Client: The target is bacterial ribosomal RNA large subunit methyltransferase H.

Target sequence: MEIILLVVGHTHVDYAQKGLADFSKRLSHYGKFRTESVRDRAAQQAFLKPGDLLVLLDERGKHLKSIEFAAQLQKWMNAGPKRLVFAVGDAFGFDPDFRGMAHYELALSKMTFPHDLVRLLFAEQLYRAFAILRNEPYHHEG

Starting minibinder: SSLDDLSEAELKEYLRMLPDLRERDEREAERAAERGNDVMEEIAEEFIEILDRIAARFREALAAQR

The two are predicted to dock like this:
Amino acid sequence: MEIILLVVGHTHVDYAQKGLADFSKRLSHYGKFRTESVRDRAAQQAFLKPGDLLVLLDERGKHLKSIEFAAQLQKWMNAGPKRLVFAVGDAFGFDPDFRGMAHYELALSKMTFPHDLVRLLFAEQLYRAFAILRNEPYHHEG
Amino acid sequence: SSLDDLSEAELKEYLRMLPDLRERDEREAERAAERGNDVMEEIAEEFIEILDRIAARFREALAAQR
């Protein structure tokens, strides 16, 4: 299974590059993770493939605590999609048709962040979720 | 560079947004500390440090544009 962060807009030089590289390296131990940048909303919809599980990153989505996001991530992984796609809209959100294809709406942050900052936030939140899942059987007395 | 691509208005707007992201991880660190979960506390604190450095870079970029 591949996890994809799908963003709309221009590629930016990453002022958050050091932090993003660190969390991306940590994520590589759990699976395949990448960011895909597409030109516009039409390209965003065209990126989807049959069998993709689509999650919208949207301020109107469900706000989950880190433990709840980890549990939800486990459910998506158990469903076994070839690709788990997290989509970020442009400044005006998503096309209604694309929104109608979504399986879930999740609130991480405001949608107006630069792509590099959204990528950093998502990488940190995703890594935290995997760290929680890895520690689920952890013994406190240890 | 990505900072050269951001206007003064965008830099100011993003600086207004960073406290919200920071507050989320401050709450995560507090909850982790209450549960004795050193790993989760460390992740939250590391991210806060990264956000503070990004904010400093945005402030420097604003000063350079004046």
């Amino acid at each position: 299974m591949e996890i994809i962060l799908l963003v709309v807009g221009h590629t930016h030089v990453d002022y958050a590059q050091k932090g993003l590289a660190d969390f991306s390296k940590r994520l590589s131990h759990y699976g395949k993770f990448r960011t895909e940048s597409v030109r516009d909303r039409a390209a965003q919809q065209a990126f989807l493939k049959p069998g993709d599980l689509l999650v919208l990153l949207d301020e109107r989505g469900k706000h989950l605590k880190s433990i709840e996001f980890a549990a939800q991530l486990q459910k998506w992984m158990n469903a076994g999609p070839k690709r788990l796609v997290f989509a970020v809209g442009d400044a005006f959100g998503f096309d209604p048709d694309f929104r109608g294809m979504a399986h879930y709406e999740l609130a991480l942050s405001k949608m107006t962040f630069p792509h590099d900052l959204v990528r950093l936030l998502f990488a940190e939140q995703l890594y935290r979720a995997f760290a929680i899942l890895r520690n689920e059987p952890y013994h406190h007395e240890g | 560079s990505s900072l050269d691509d951001l206007s003064e208005a965008e830099l100011k707007e993003y600086l207004r947004m960073l406290p919200d992201l920071r507050e989320r991880d401050e709450r995560e660190a507090e909850r982790a500390a209450e549960r004795g979960n050193d790993v989760m506390e460390e992740i939250a604190e590391e991210f806060i440090e990264i956000l503070d450095r990004i904010a400093a870079r945005f402030r420097e970029a604003l000063a350079a544009q004046r």

Consultant: Every structure and effect on binding here is a computed prediction, not a measurement.

Client: True or false: F47→H is predicted to weaken the binder's hold on the target.

Consultant: True, predicted binding is far weaker, so the starting design remains the running best. F47, in the binder's second helix, rests against the target's F23, L120, L121 and E124. With histidine, the binder cannot be placed reliably. A polar ring probably suits this largely hydrophobic patch poorly.

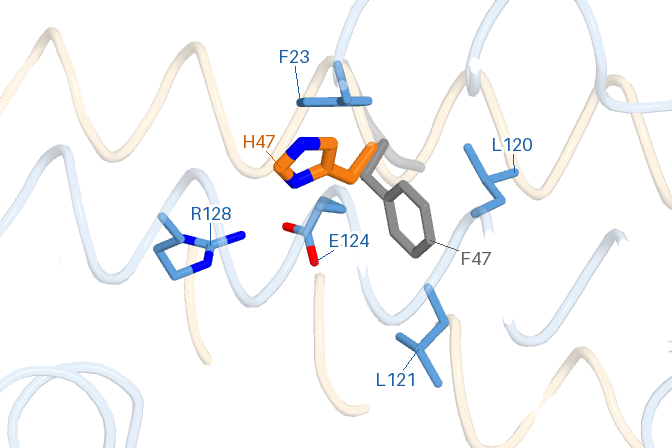
F47→H overlaid on the earlier pose, with the old side chain gray, the new one orange, and target residues F23, L120, L121 and E124 blue. In every panel, a dashed line is a polar contact in that particular model; the text counts only contacts that most of the models share.

Client: If M17→H/M40→Q goes into the binder, is the modelled complex more or less stable?

Consultant: More stable in the prediction, and this mutant becomes the running best. In the first helix, H17 keeps methionine's contact with target F113 and adds target M111. In the second, M40 lies against target A131 and I132, whereas Q40 keeps I132 and hydrogen-bonds to target R128. Either the wider packing or the amide's hydrogen bond could explain the gain.

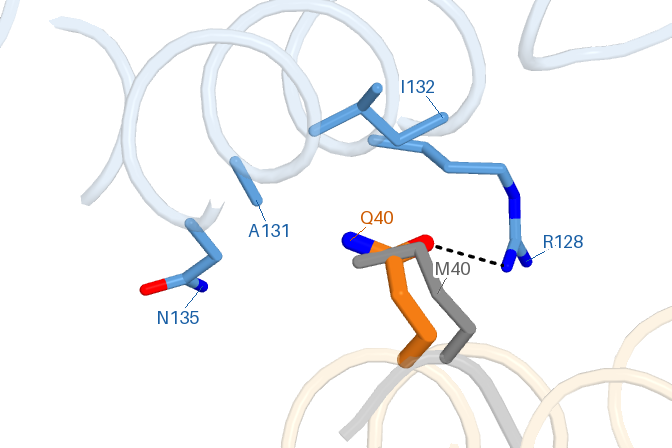
M40→Q beside target R128, A131, I132 and N135.

Client: Is F47→M expected to be a gain-of-affinity mutation?

Consultant: Yes, predicted affinity improves, and M47 joins the running best. Methionine gives up the ring's contact with target F23 but stays against L120, L121 and E124, while binder I50 now reaches target G19. A flexible, nonpolar chain may fit this patch more comfortably than phenylalanine, without histidine's polarity.

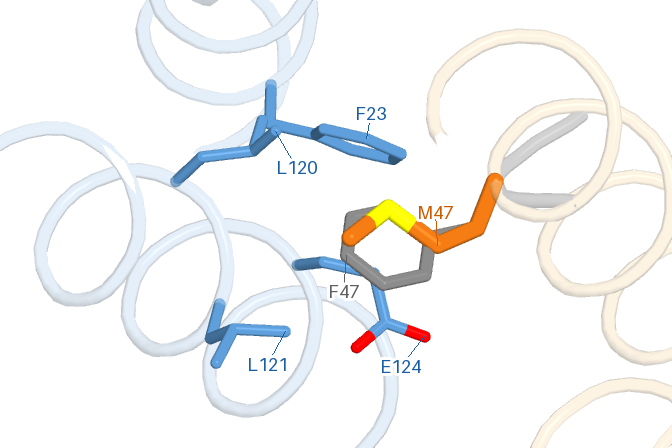
F47→M among target F23, L120, L121 and E124.

Client: Rate F58→H: helps, hurts, or neutral?

Consultant: It hurts predicted binding badly and is dropped. Either ring, late in the second helix, meets target Y15. Elsewhere, binder Y14 and L18 gain target L117, but binder L6, Y14 and I54 lose target P114, F113 and A16, respectively. The more hydrophobic phenylalanine may be the better partner for the tyrosine.

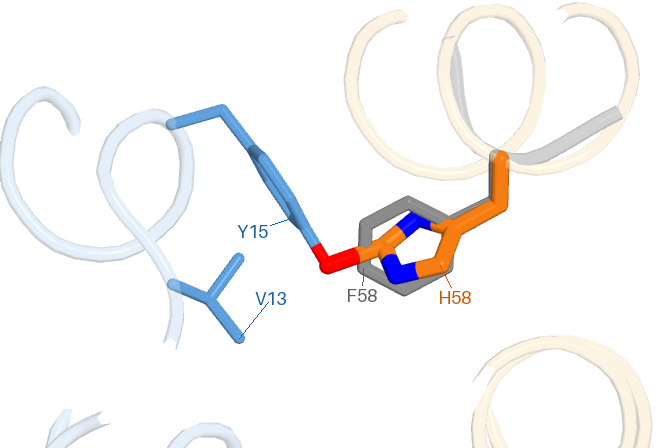
F58→H near target V13 and Y15, with the earlier binder overlaid on the new pose.

Client: True or false: D25→R makes for a weaker binder in the predictions.

Consultant: False, it is predicted to bind more strongly, making this the running best. In the first helix, D25 forms a salt bridge with target R128 but sits near the negative E124. Arginine reverses that, pairing with E124 while lying near the positive R128. Binder R24 also gains a hydrogen bond to the backbone of target L64. These gains apparently outweigh binder E28 coming close to target E124, and binder I43 and I50 parting from target E124 and G19.

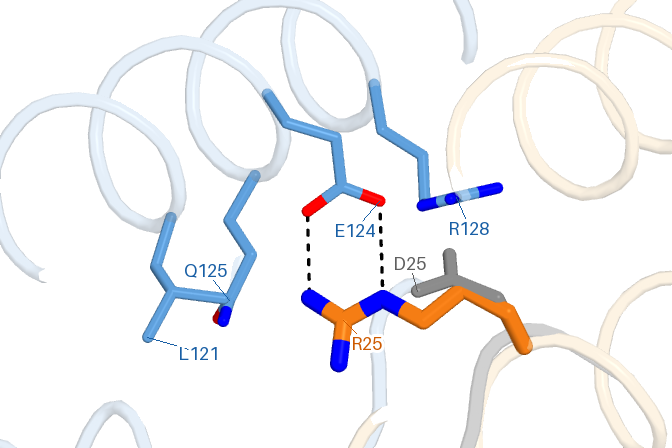
D25→R with target L121, E124, Q125 and R128.

Client: With R25 in place, would F58→H make the complex more or less stable?

Consultant: Much less stable, as modelled, so F58 stays. H58 still touches target Y15, but binder Y14 loses target M111 and F113. In both backgrounds, then, this mutation disturbs a residue on the other helix, suggesting that F58 helps seat the binder as a whole.

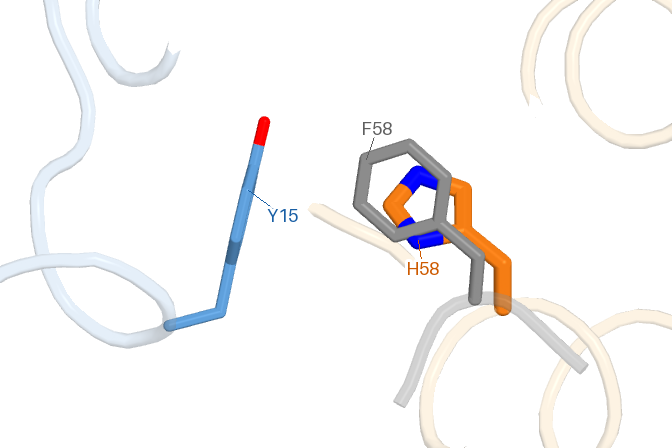
F58→H next to target Y15.

Client: Does S2→D/L3→W bring a predicted gain in affinity?

Consultant: No, computed affinity falls sharply, and the pair is discarded. In the binder's opening loop, S2 grazes target H12, D14 and D116, while D2 finds no lasting partner. L3 sits against target Y15, but W3 only brushes H12, A16 and D116. Tryptophan may be too bulky for leucine's place, or aspartate unwelcome near the target's acids.

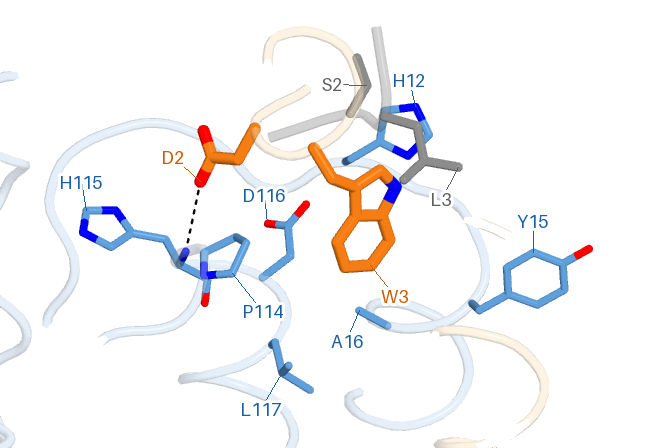
S2→D/L3→W near target H12, Y15, A16 and D116.

Client: How would you rate E28→Q/A32→D: helpful, harmful, or neutral?

Consultant: Harmful to predicted binding, so neither is kept. Both lie in the first helix. E28 makes a hydrogen bond to target S66 and a salt bridge with R128. Neutral Q28 still leans on R128 but loses both bonds. A32 has no consistent contact, and D32 only skims target R128, so moving the negative charge along the helix seems a poor replacement.

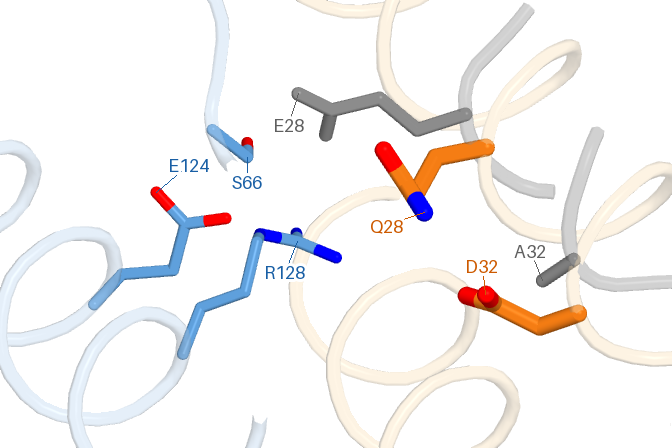
E28→Q/A32→D with target S66, E124 and R128.

Client: True or false: Y14→I weakens predicted binding.

Consultant: True, it is predicted to be far weaker, and Y14 stays. This first-helix tyrosine spreads across M111, F113 and P114 in a target loop. The isoleucine mutant has no dependable pose. Its shorter, branched side chain probably cannot cover the surface that an aromatic ring does.

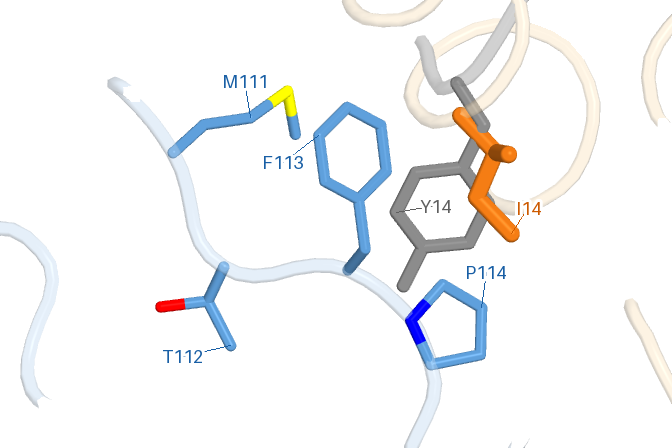
Y14→I overlaid on the earlier pose, beside target M111, T112, F113 and P114.

Client: If D20→V goes in, does the complex become more or less stable?

Consultant: Far less stable by prediction, so it is set aside. D20, in the first helix, has no regular contact with the target, while V20 touches target M111. That added contact does not explain the loss. Valine's low preference for helices is one possible cause.

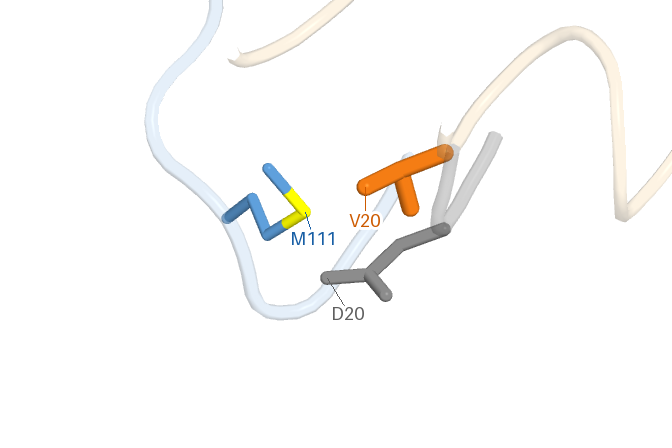
D20→V beside target M111.

Client: Is R25→K/E28→Q expected to raise affinity?

Consultant: No, it greatly reduces predicted affinity, and the running best stands. K25 keeps the salt bridge to target E124, still near R128, but Q28 again loses the bonds to target S66 and R128. Binder Y14 also leaves target M111, and binder R24 releases the backbone of target L64. New packing of binder I43 on target E124 and a salt bridge from binder R57 to target D14 do not compensate. Lysine's own share of the damage is unclear.

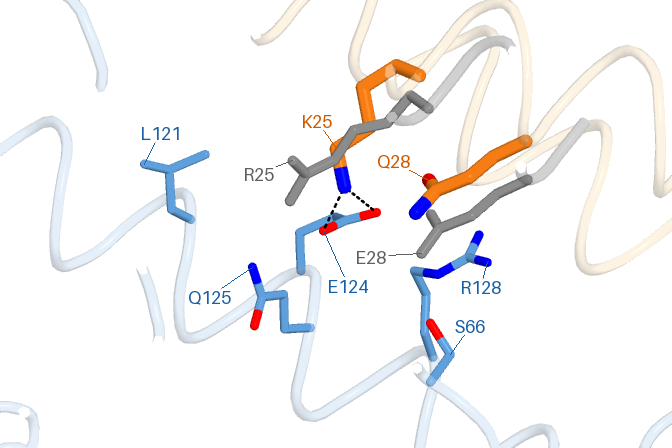
R25→K/E28→Q among target S66, L121, E124 and R128.

Client: Rate L21→V/V39→E: helps, hurts, or neutral?

Consultant: It hurts modelled binding severely and is not kept. L21 in the first helix nestles against target F113 and L121, and V39 in the second touches target E136. The mutant's placement is uncertain. Valine may be too short to fill leucine's space, and glutamate may repel E136, but the effects cannot be separated.

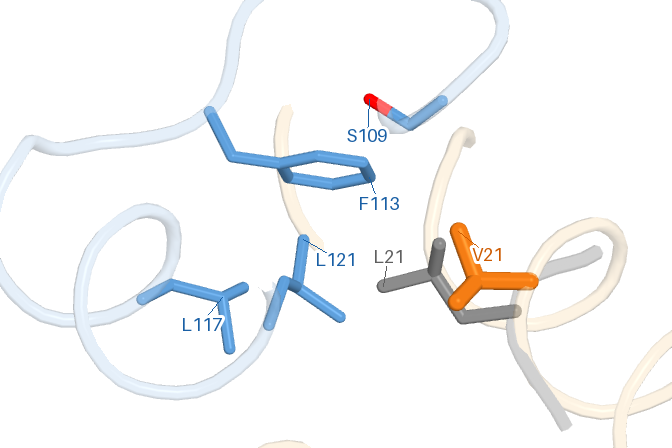
L21→V overlaid on the earlier pose, with target S109, F113, L117 and L121.

Client: True or false: A44→Q is expected to give a weaker binder.

Consultant: True, a much weaker one in the prediction, so alanine remains. A44, in the second helix, makes only glancing contact with target R128, and the mutant yields no trustworthy pose to inspect. Perhaps there is too little room here for glutamine.

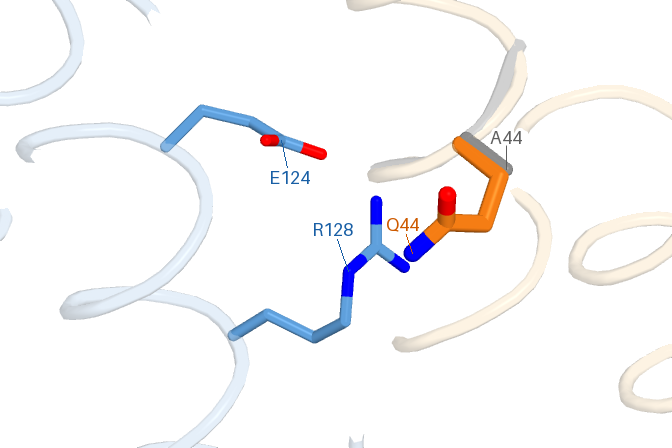
A44→Q overlaid on the earlier pose, near target E124 and R128.

Client: Would H17→L/Q40→D leave the complex more or less stable?

Consultant: The computed complex is much less stable, so H17 and Q40 stay. L17 keeps target M111 but loses F113. D40 forms a salt bridge with target R128 in place of glutamine's hydrogen bond, and loses I132. The binder shifts: its I50 gains target G19, but its Y14, R24 and E28 lose target M111, L64 and S66, respectively. A new salt bridge apparently cannot make up for so much disruption.

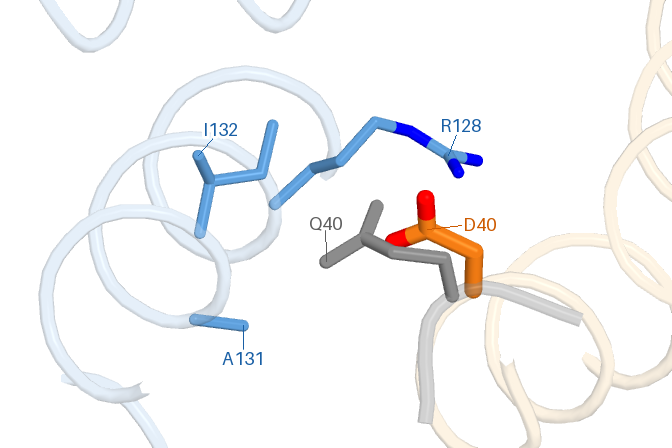
Q40→D beside target R128, A131 and I132.

Client: Is E42→H/M47→K a predicted gain in affinity?

Consultant: No, expected affinity drops steeply, and neither is carried forward. In the second helix, E42 has no settled target contact, whereas M47 lies on target L120, L121 and E124. No reliable binding arrangement emerges. Burying lysine's charge against leucines is a plausible cause, even with E124 nearby, though H42 may contribute.

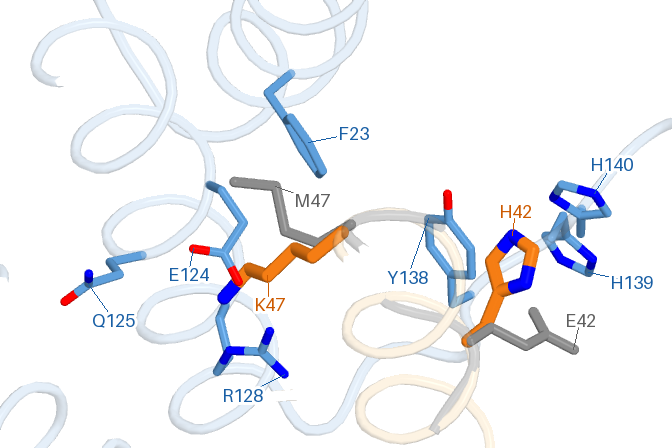
E42→H/M47→K overlaid on the earlier pose, with target residues including F23, E124, R128 and Y138.

Client: And M47→N alone: does it help, hurt, or make no difference?

Consultant: It hurts predicted binding greatly, so M47 stays. Where methionine fits against target L120, L121 and E124, asparagine leaves the binder without a convincing pose. It is short and polar, which supports the inference that this site needs a sizeable hydrophobic side chain.

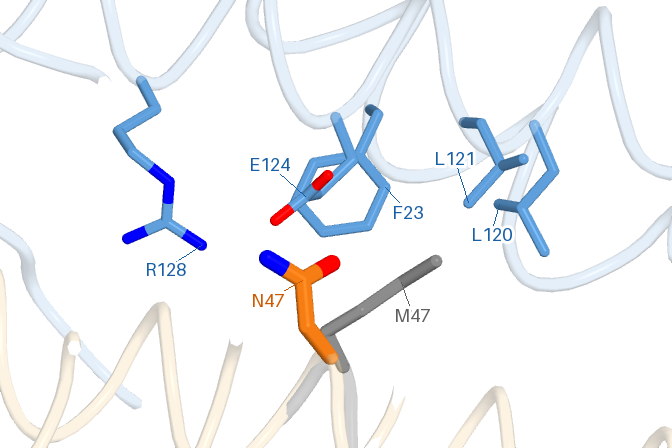
M47→N overlaid on the earlier pose, among target F23, L120, L121 and E124.

Client: True or false: R25→Y weakens modelled binding.

Consultant: True, the predicted loss is large, and R25 is retained. Tyrosine lies against target L121 and E124, replacing the salt bridge to E124 with a hydrogen bond. Binder R24 switches its backbone partner from target L64 to L108. Binder I43 and M47 gain target E124 and F23, while binder Y14 and E28 lose target M111 and S66. Extra packing seems a poor trade for the charge pair and the contacts around it.

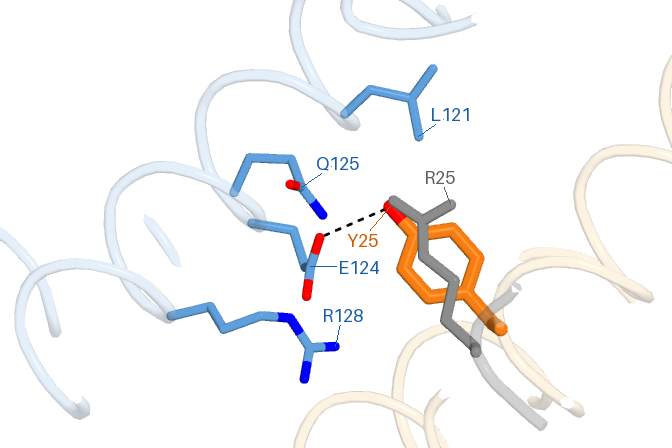
R25→Y with target L121, E124, Q125 and R128.

Client: Which design is best overall?

Consultant: The one carrying M17→H/D25→R/M40→Q/F47→M. Its predicted binding is far better than the starting design's, and its interface is modelled with confidence.

Final sequence: SSLDDLSEAELKEYLRHLPDLRERREREAERAAERGNDVQEEIAEEMIEILDRIAARFREALAAQR

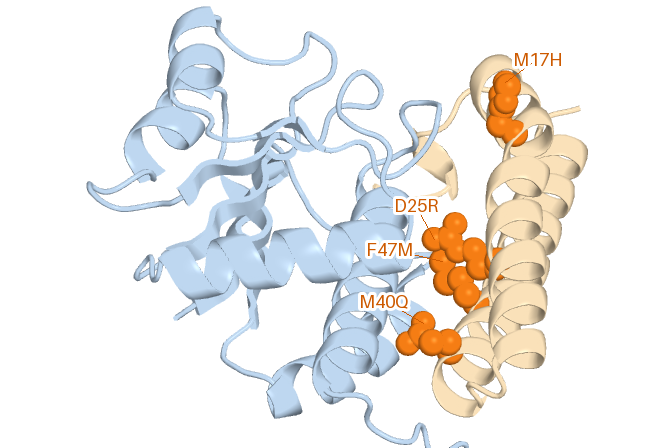
The whole final complex, with the target pale blue, the binder pale orange, and side chains that differ from the start as orange spheres.

Client: So what does this target want from a binder?

Consultant: The predictions favor hydrophobic packing bordered by well-placed polar groups. For packing, they favor a broad aromatic at binder position 14 over the target's M111 to P114 loop, flexible methionine at 47 against target L120 and L121, and phenylalanine at 58 against target Y15. Leucines at binder positions 3 and 21 also appear useful, though that evidence comes from paired mutations.

Among polar groups, they favor arginine at binder position 25 to pair with target E124, and probably glutamate at 28 for target S66 and R128. Binder H17 and Q40 are favored together, the first against target M111 and F113, the second reaching R128 and I132.

They argue against polar or charged residues at binder position 47, histidine at 58, isoleucine at 14 and tyrosine at 25. Even positions with little contact need care, as valine at 20 and glutamine at 44 show. Above all, they discourage buying a new contact at the cost of those made by binder Y14, R24 and E28.